# Shaping a minibinder for a Clostridium botulinum MSP domain protein

The target is an MSP domain-containing protein from Clostridium botulinum, possibly a single domain of it: MLTNVKCCCIKTMCPICAWGGNNLDPNPQLYLQITNSTNASIYFIIQYSLVKGTVTKKSPTFGYNKTERLIIPPRAQNVCYNVLTTSTIHSMLICHDSLLTPSRVCLRVIQTPDGLTCVPMMC

The starting design is an 86-residue minibinder: QIIVFPRGRHRNLKAFKELSRVASELSPEEIEELLRFVEERAREVESRHPVSLLTEDGKPIKEAPGEVVVEFLKRKGKLPESLSLV

This is the structural model for those sequences.
Amino acid sequence: MLTNVKCCCIKTMCPICAWGGNNLDPNPQLYLQITNSTNASIYFIIQYSLVKGTVTKKSPTFGYNKTERLIIPPRAQNVCYNVLTTSTIHSMLICHDSLLTPSRVCLRVIQTPDGLTCVPMMC
Amino acid sequence: QIIVFPRGRHRNLKAFKELSRVASELSPEEIEELLRFVEERAREVESRHPVSLLTEDGKPIKEAPGEVVVEFLKRKGKLPESLSLV
Repeated sequence: MLTNVKCCCIKTMCPICAWGGNNLDPNPQLYLQITNSTNASIYFIIQYSLVKGTVTKKSPTFGYNKTERLIIPPRAQNVCYNVLTTSTIHSMLICHDSLLTPSRVCLRVIQTPDGLTCVPMMC
Repeated sequence: QIIVFPRGRHRNLKAFKELSRVASELSPEEIEELLRFVEERAREVESRHPVSLLTEDGKPIKEAPGEVVVEFLKRKGKLPESLSLV
């Protein structure tokens, strides 16, 4: 993105560096991010493999109009996720999928006539 | 409580939703029975629908073929015999 003439920051005074440091990350984090557009309480779990073993991460439970994000390392393999509602009785699966490659995935959970579902959204 | 975490891309979301719901209702004793059943049966089953069994907090307990978990629940009368993960 930043050519040597633009962001190599010929010195420390390039326009991007001058207005508050480096807001562009040359190695941006990959993640699963979910926004809850429902009145249900939800959470999600990711699971993936690294060389040292399988990692499982769980988000906090979050409610209406809240967003949560879990980081996916760029070397992760077999990334899978489940999105669940939590109730006073039991958790229910909303959606699940796997990622062909580690990436940024942003989803919105919505209420439809057939129940809760996940739809893609812009990150 | 136990979470059944489907791995991979599965087309039958409805079946996995039902599996997840029923598994979440298992008692601690039933969970121990399930884990024993999985341990005994998993090496005999080539899994096309693998799942991870997790604690309420999301910590891994055991990997299992989803087919074995479904078989256990059918034997306990908790899932209809017609349910298929395919």

The site lies mostly on the target's β-strands. It mixes nonpolar side chains such as Ile45 and Cys80 with polar ones such as Gln47, Asn82, His96 and Asp97, and a loop adds His90 and Leu93. The binder meets it with two strands, nearby loops and its first helix.

All structures and outcomes here are computed rather than measured, with each effect judged by comparing predicted interfaces. Each variant is built from the incumbent, the best design so far, and compared with it.

## 1. Arg7→Thr

Arg7, in the loop after the binder's first strand, hydrogen-bonds to target Gln47. If it becomes threonine, the design is predicted to bind far worse.

Thr7 rests against target Cys80 instead. Binder Ser52 also loses its bond to Gln47, and binder Arg9 its salt bridge to target Asp97, suggesting that the short, branched side chain unsettles its surroundings.

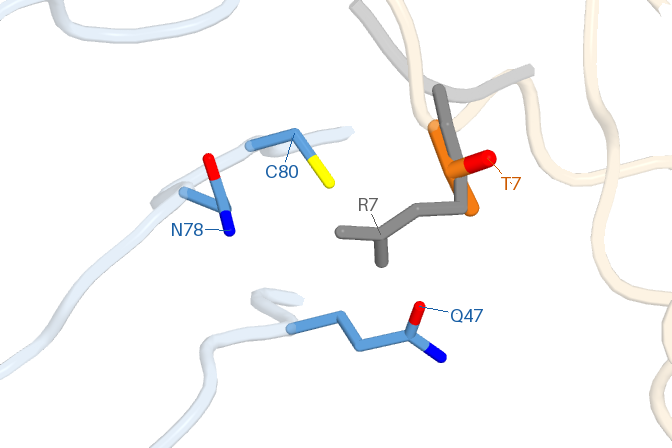
Arg7→Thr, with the old side chain in gray, the new one in orange, and target Gln47, Asn78 and Cys80 in blue. In every panel, a dashed line is a polar contact in that particular model; only those that persist from model to model count as bonds in the text.

## 2. Arg9→Gly

In the same loop, Arg9 pairs with target Asp97 and hydrogen-bonds to the backbone of target Ser98. Glycine here makes for an essentially unchanged binder in the prediction.

The salt bridge goes, but Gly9 bonds to Ser98 through its own backbone, and binder His10 gains a bond to the backbone of target His96. These may compensate. The incumbent keeps Arg9.

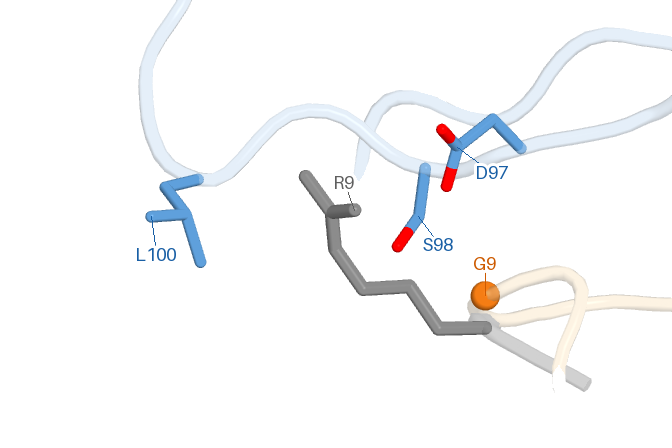
Arg9→Gly beside target Asp97, Ser98 and Leu100.

## 3. Ser52→Tyr

Ser52, on the binder's second strand, hydrogen-bonds to target Gln47. The swap to tyrosine severely compromises predicted affinity.

The variant cannot be placed reliably on the target, so its contacts are unknown. A large ring may simply not fit where serine does.

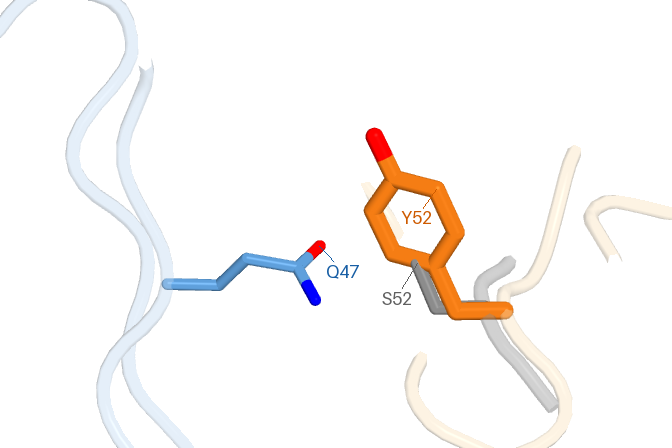
Ser52→Tyr beside target Gln47.

## 4. Phe5→Leu and Glu25→Thr

Phe5, on the first strand, lies against target Ile45, Gln47, Cys80, Tyr81 and Asn82, while Glu25, on the first helix, grazes target His90. With both swaps, the predicted interface is better than the incumbent's, and both carry forward.

Leu5 touches target Ile45, Asn82 and Leu84, and Thr25 settles against His90. Binder Pro6 gains contact with target Leu93, and binder Gly8 a backbone bond to target His96, although binder Leu54 leaves Ile45. Because the swaps arrive together, neither can claim the gain.

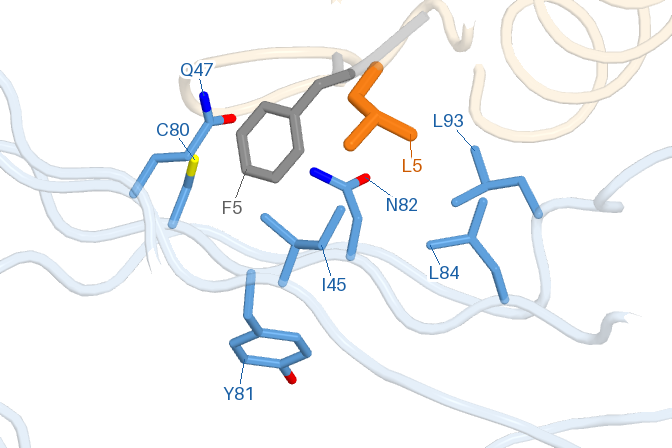
Phe5→Leu among target residues including Ile45, Gln47, Asn82 and Leu84.

## 5. Pro6→Ala

Pro6, on the first strand, makes a backbone hydrogen bond to target Asn82 and nestles against Asn82, Leu93 and His96. If alanine replaces it, binding is expected to be far weaker.

Ala6 keeps the backbone bond and the His96 contact but loses the other packing. A lone methyl group may be too small here, or may leave the backbone too free.

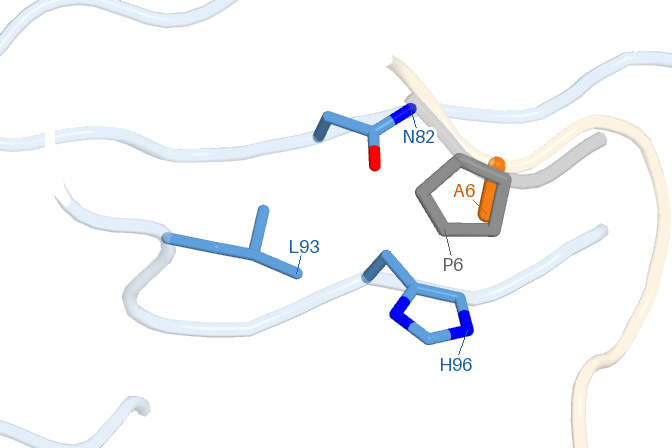
Pro6→Ala beside target Asn82, Leu93 and His96.

## 6. Arg7→Leu

In this incumbent, Arg7 leans on target Gln47 without a hydrogen bond. Leucine makes for about the same predicted binding and is not adopted.

Leu7 preserves that contact, so the charge appears dispensable here. Leucine may have reach that threonine lacks, though the two are tested in different backgrounds.

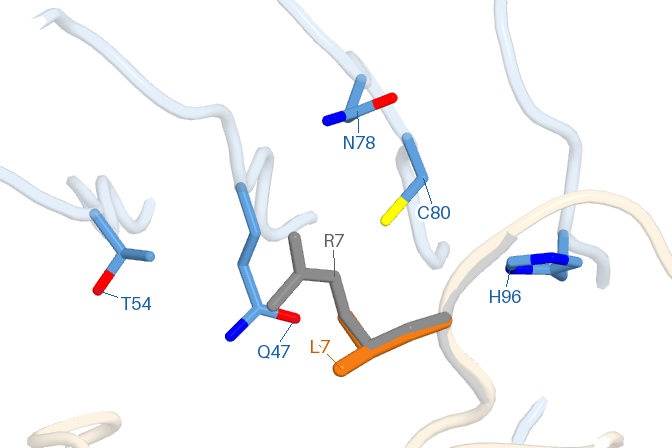
Arg7→Leu with target Gln47, Thr54, Asn78, Cys80 and His96.

## 7. Ser52→Thr

This swap adds a methyl group to Ser52, the hydrogen-bond partner of target Gln47. It leaves predicted affinity about the same, and serine stays.

Thr52 keeps the bond and adds packing against Gln47, while binder Leu5 slips off target Ile45. Set beside the tyrosine result, this suggests that a small hydroxyl side chain suits the position.

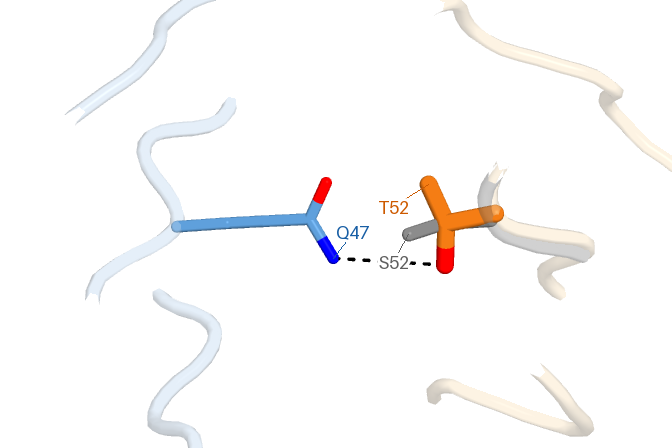
Ser52→Thr beside target Gln47.

## 8. Leu5→His and Glu63→Asp

Leu5 contacts target Ile45, Asn82 and Leu84, and Glu63, on the third strand, only brushes target Thr54. The doubly swapped interface is predicted to be far worse than the incumbent's.

His5 spreads across the patch Phe5 originally covers and hydrogen-bonds to Asn82, while Asp63 makes no lasting contact. The contacts that binder Pro6 and Gly8 gain in variant 4 disappear. Burying a polar ring may be costly, but the two swaps cannot be separated.

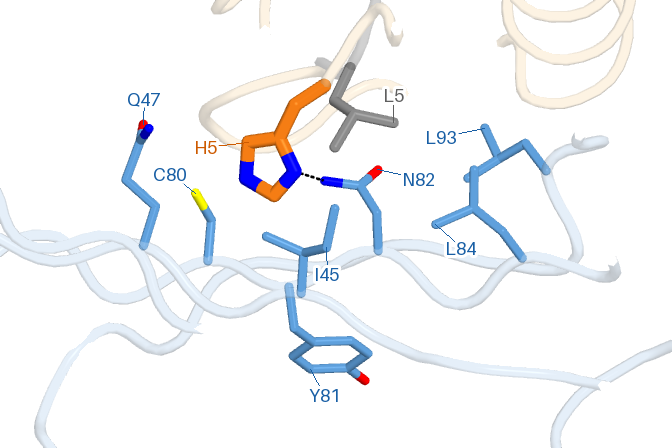
Leu5→His among target residues including Ile45, Gln47, Cys80 and Asn82.

## 9. Pro6→Val

Pro6 sits against target Asn82, Leu93 and His96. If it becomes valine, the design is predicted to bind better, and this variant becomes the incumbent.

Val6 keeps the same contacts as alanine, the backbone bond to Asn82 and packing against His96, so these do not explain the difference. Valine's preference for β-strands may help seat the whole strand: binder Ile3 gains contact with target Tyr43 and Ile45, and binder Gln1 bonds to the backbone of target Ile89.

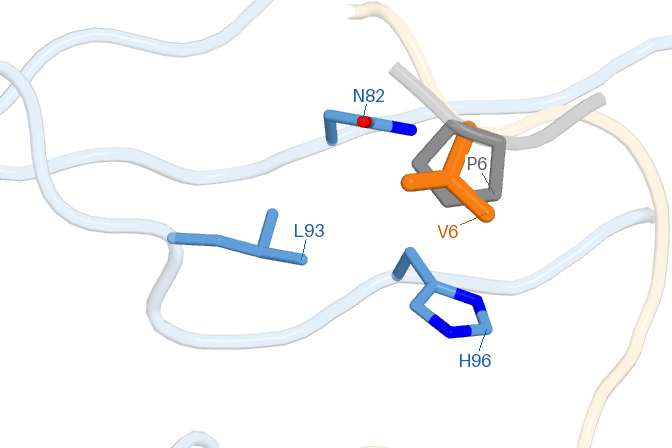
Pro6→Val beside target Asn82, Leu93 and His96.

## 10. Leu13→Ile

Leu13, on the first helix, touches target Leu93. Isoleucine makes for a comparable binder in the prediction, so leucine remains.

Ile13 meets target His96 instead, and binder Gln1 loses its new bond. One packing contact seems to stand in for another.

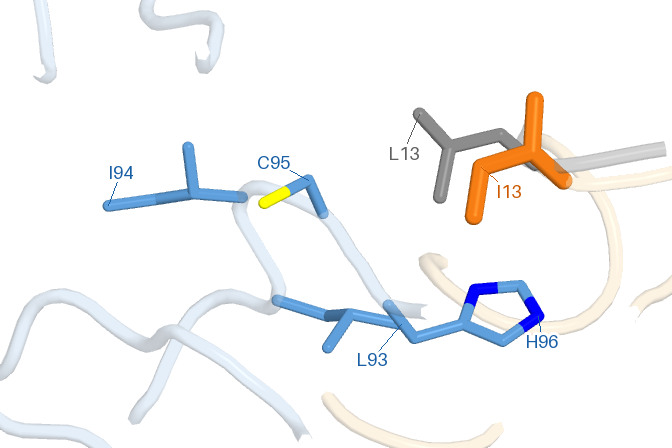
Leu13→Ile with target Leu93, Ile94, Cys95 and His96.

## 11. Leu5→Tyr

Leu5 now lies against target Ile45, Gln47 and Asn82. The swap to tyrosine sharply reduces predicted affinity.

Tyr5 covers more of the target and hydrogen-bonds to the backbone of its Gln47, Cys80 and Tyr81, while binder Arg7 loses touch with Cys80. The added contacts do not explain the drop. Perhaps burying the hydroxyl costs more than its bonds repay.

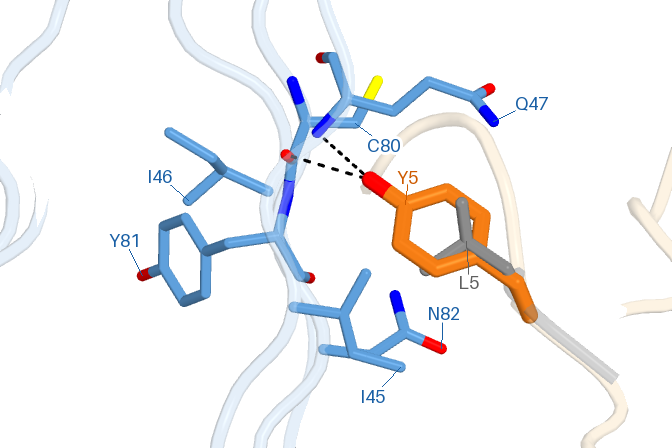
Leu5→Tyr among target residues including Ile45, Gln47, Cys80 and Tyr81.

## 12. Ser20→Asn

Ser20, on the first helix, sits just within reach of target Leu84, Ser91 and Leu93. With asparagine, the modelled interface is worse than the incumbent's.

Asn20 presses against Leu93, but binder Ser24 loses contact with target His90, and binder Gln1 its bond to target Ile89. The larger polar group may nudge the helix away from this target loop.

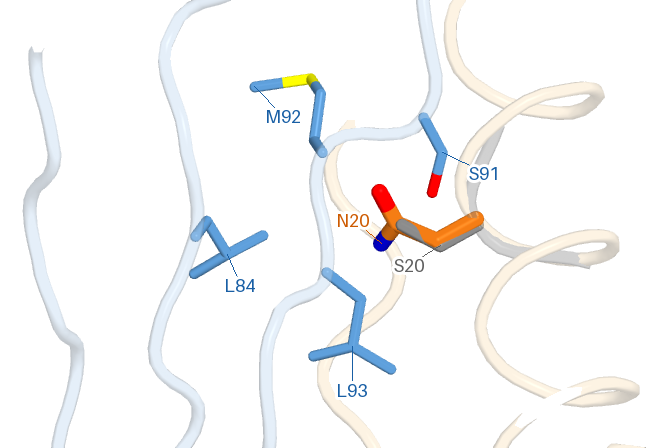
Ser20→Asn with target Leu84, Ser91, Met92 and Leu93.

## 13. Leu54→Ala

Leu54, on the binder's second strand, covers target Ile45 and Thr56. If it is trimmed to alanine, binding is predicted to be far worse.

Ala54 has no stable contact with the target. Binder Ile3 also leaves target Tyr43 and Ile45, and binder Arg7 loses a bond to target Gln47. New contacts form around target Ile94, Cys95 and Ser98, but apparently cannot replace that hydrophobic support.

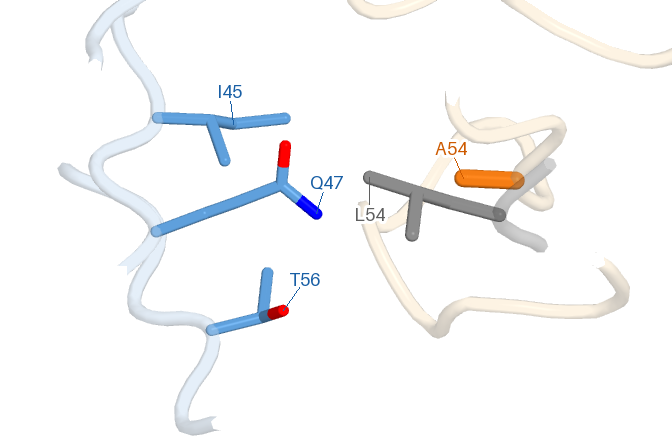
Leu54→Ala beside target Ile45, Gln47 and Thr56.

## 14. Glu56→Ile

Glu56, in a binder loop, makes only glancing contact with target Lys58. Isoleucine makes for a worse predicted binder.

Ile56 is just as peripheral, so the contacts offer no explanation. Losing a loose charge attraction to the lysine is one possibility.

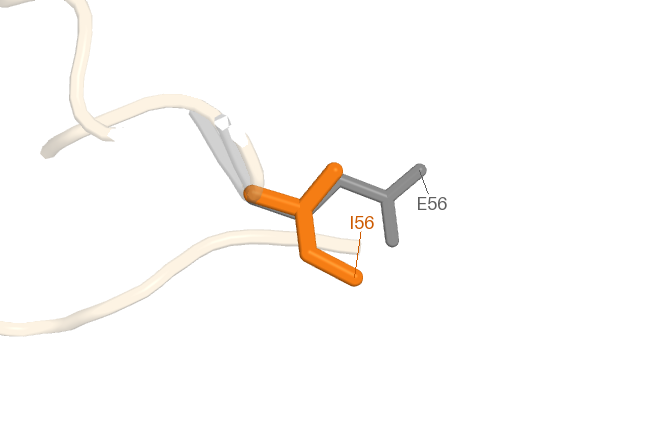
Glu56→Ile, with no target residue close enough to be drawn.

## 15. Arg9→Lys

Arg9 engages target Asp97 and the backbone of target Ser98. The swap to lysine spares predicted affinity but is not carried forward.

Lys9 keeps the salt bridge and drops the bond to Ser98. Since glycine is tolerated too, this position appears undemanding.

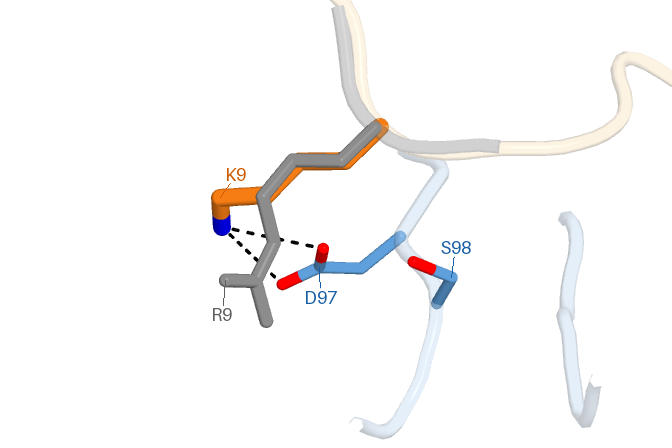
Arg9→Lys beside target Asp97 and Ser98.

## 16. Leu5→Asp

This swap puts a negative charge where Leu5 meets target Ile45, Gln47 and Asn82. The computed interface is far worse than the incumbent's.

Asp5 hydrogen-bonds to Asn82 but gives up the packing, and binder Pro60 leaves target Thr56. A short carboxylate probably pays heavily for shedding water while covering little of the surface.

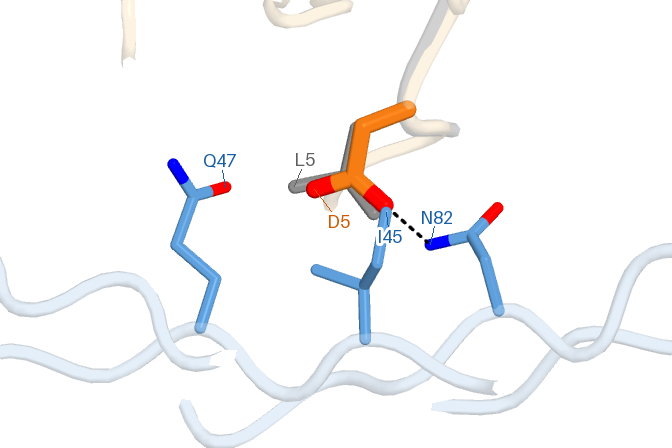
Leu5→Asp beside target Ile45, Gln47 and Asn82.

## 17. Leu5→Phe

Here Leu5, against target Ile45, Gln47 and Asn82, reverts to the starting residue. With phenylalanine, the design is predicted to bind better and becomes the incumbent.

Phe5 extends the packing to target Cys80 and Tyr81, and binder His10 gains a backbone bond to target His96. The ring probably fills the patch without burying a polar group. This hints that Thr25 drives the gain in variant 4, but position 6 has changed since, and Thr25 is never tested alone.

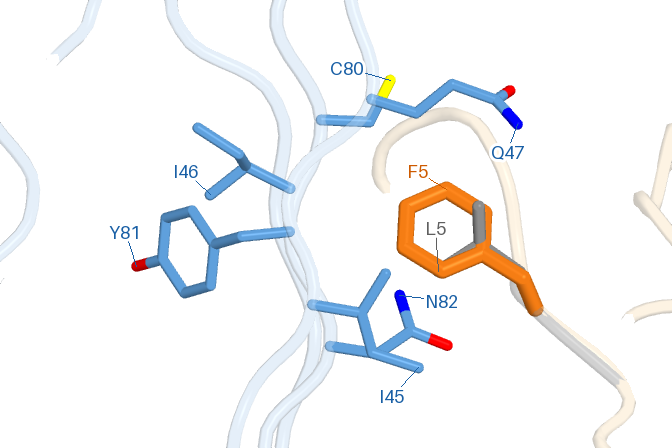
Leu5→Phe among target residues including Ile45, Gln47, Cys80, Tyr81 and Asn82.

## 18. Leu54→Arg

Binder Leu54 rests on target Ile45 and Thr56. The swap to arginine greatly weakens predicted affinity.

No dependable arrangement of the complex emerges. Together with the alanine result, this suggests that the position needs nonpolar bulk.

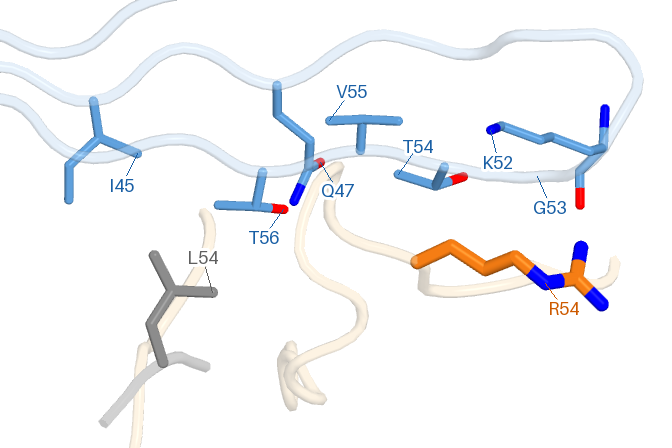
Leu54→Arg, laid onto the earlier design's pose, near target residues including Ile45, Gln47 and Thr56.

## What this target wants

The best design overall is variant 17: QIIVFVRGRHRNLKAFKELSRVASTLSPEEIEELLRFVEERAREVESRHPVSLLTEDGKPIKEAPGEVVVEFLKRKGKLPESLSLV

It differs from the start only by Pro6→Val and Glu25→Thr, yet it is predicted to bind far better, with a confidently modelled interface.

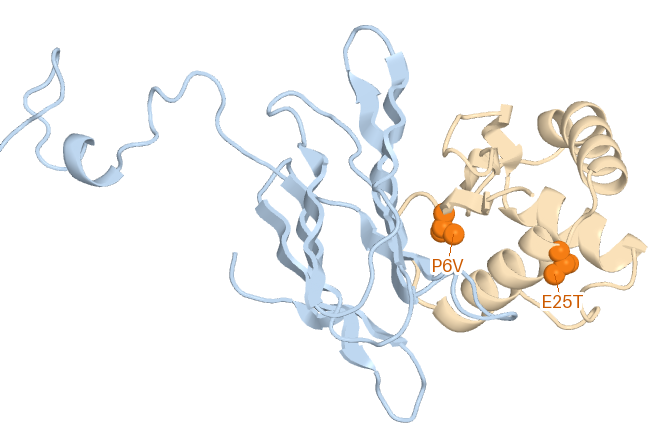
The final complex, with the target in pale blue, the binder in pale orange, and the changed side chains, Val6 and Thr25, as orange spheres.

The predictions favor an interface carried by nonpolar side chains on the binder's strands. Position 5 does best with phenylalanine spanning target Ile45, Gln47 and Cys80 through Asn82, with leucine as runner-up. Position 54 favors leucine over target Ile45 and Thr56. Position 6 favors valine, backbone-bonded to target Asn82.

Beside that core, the predictions favor a small hydroxyl side chain at binder position 52 and one long enough to reach target Gln47 at position 7. Binder positions 9 and 13 tolerate the swaps tried, and the salt bridge to target Asp97 looks optional. Binder Thr25 is worth keeping, though its own contribution is uncertain.

The predictions argue against polar or charged groups at binder position 5, alanine at 6 or 54, threonine at 7, a bulky ring at 52 and arginine at 54. Even at the rim, they prefer binder Ser20 to asparagine and Glu56 to isoleucine.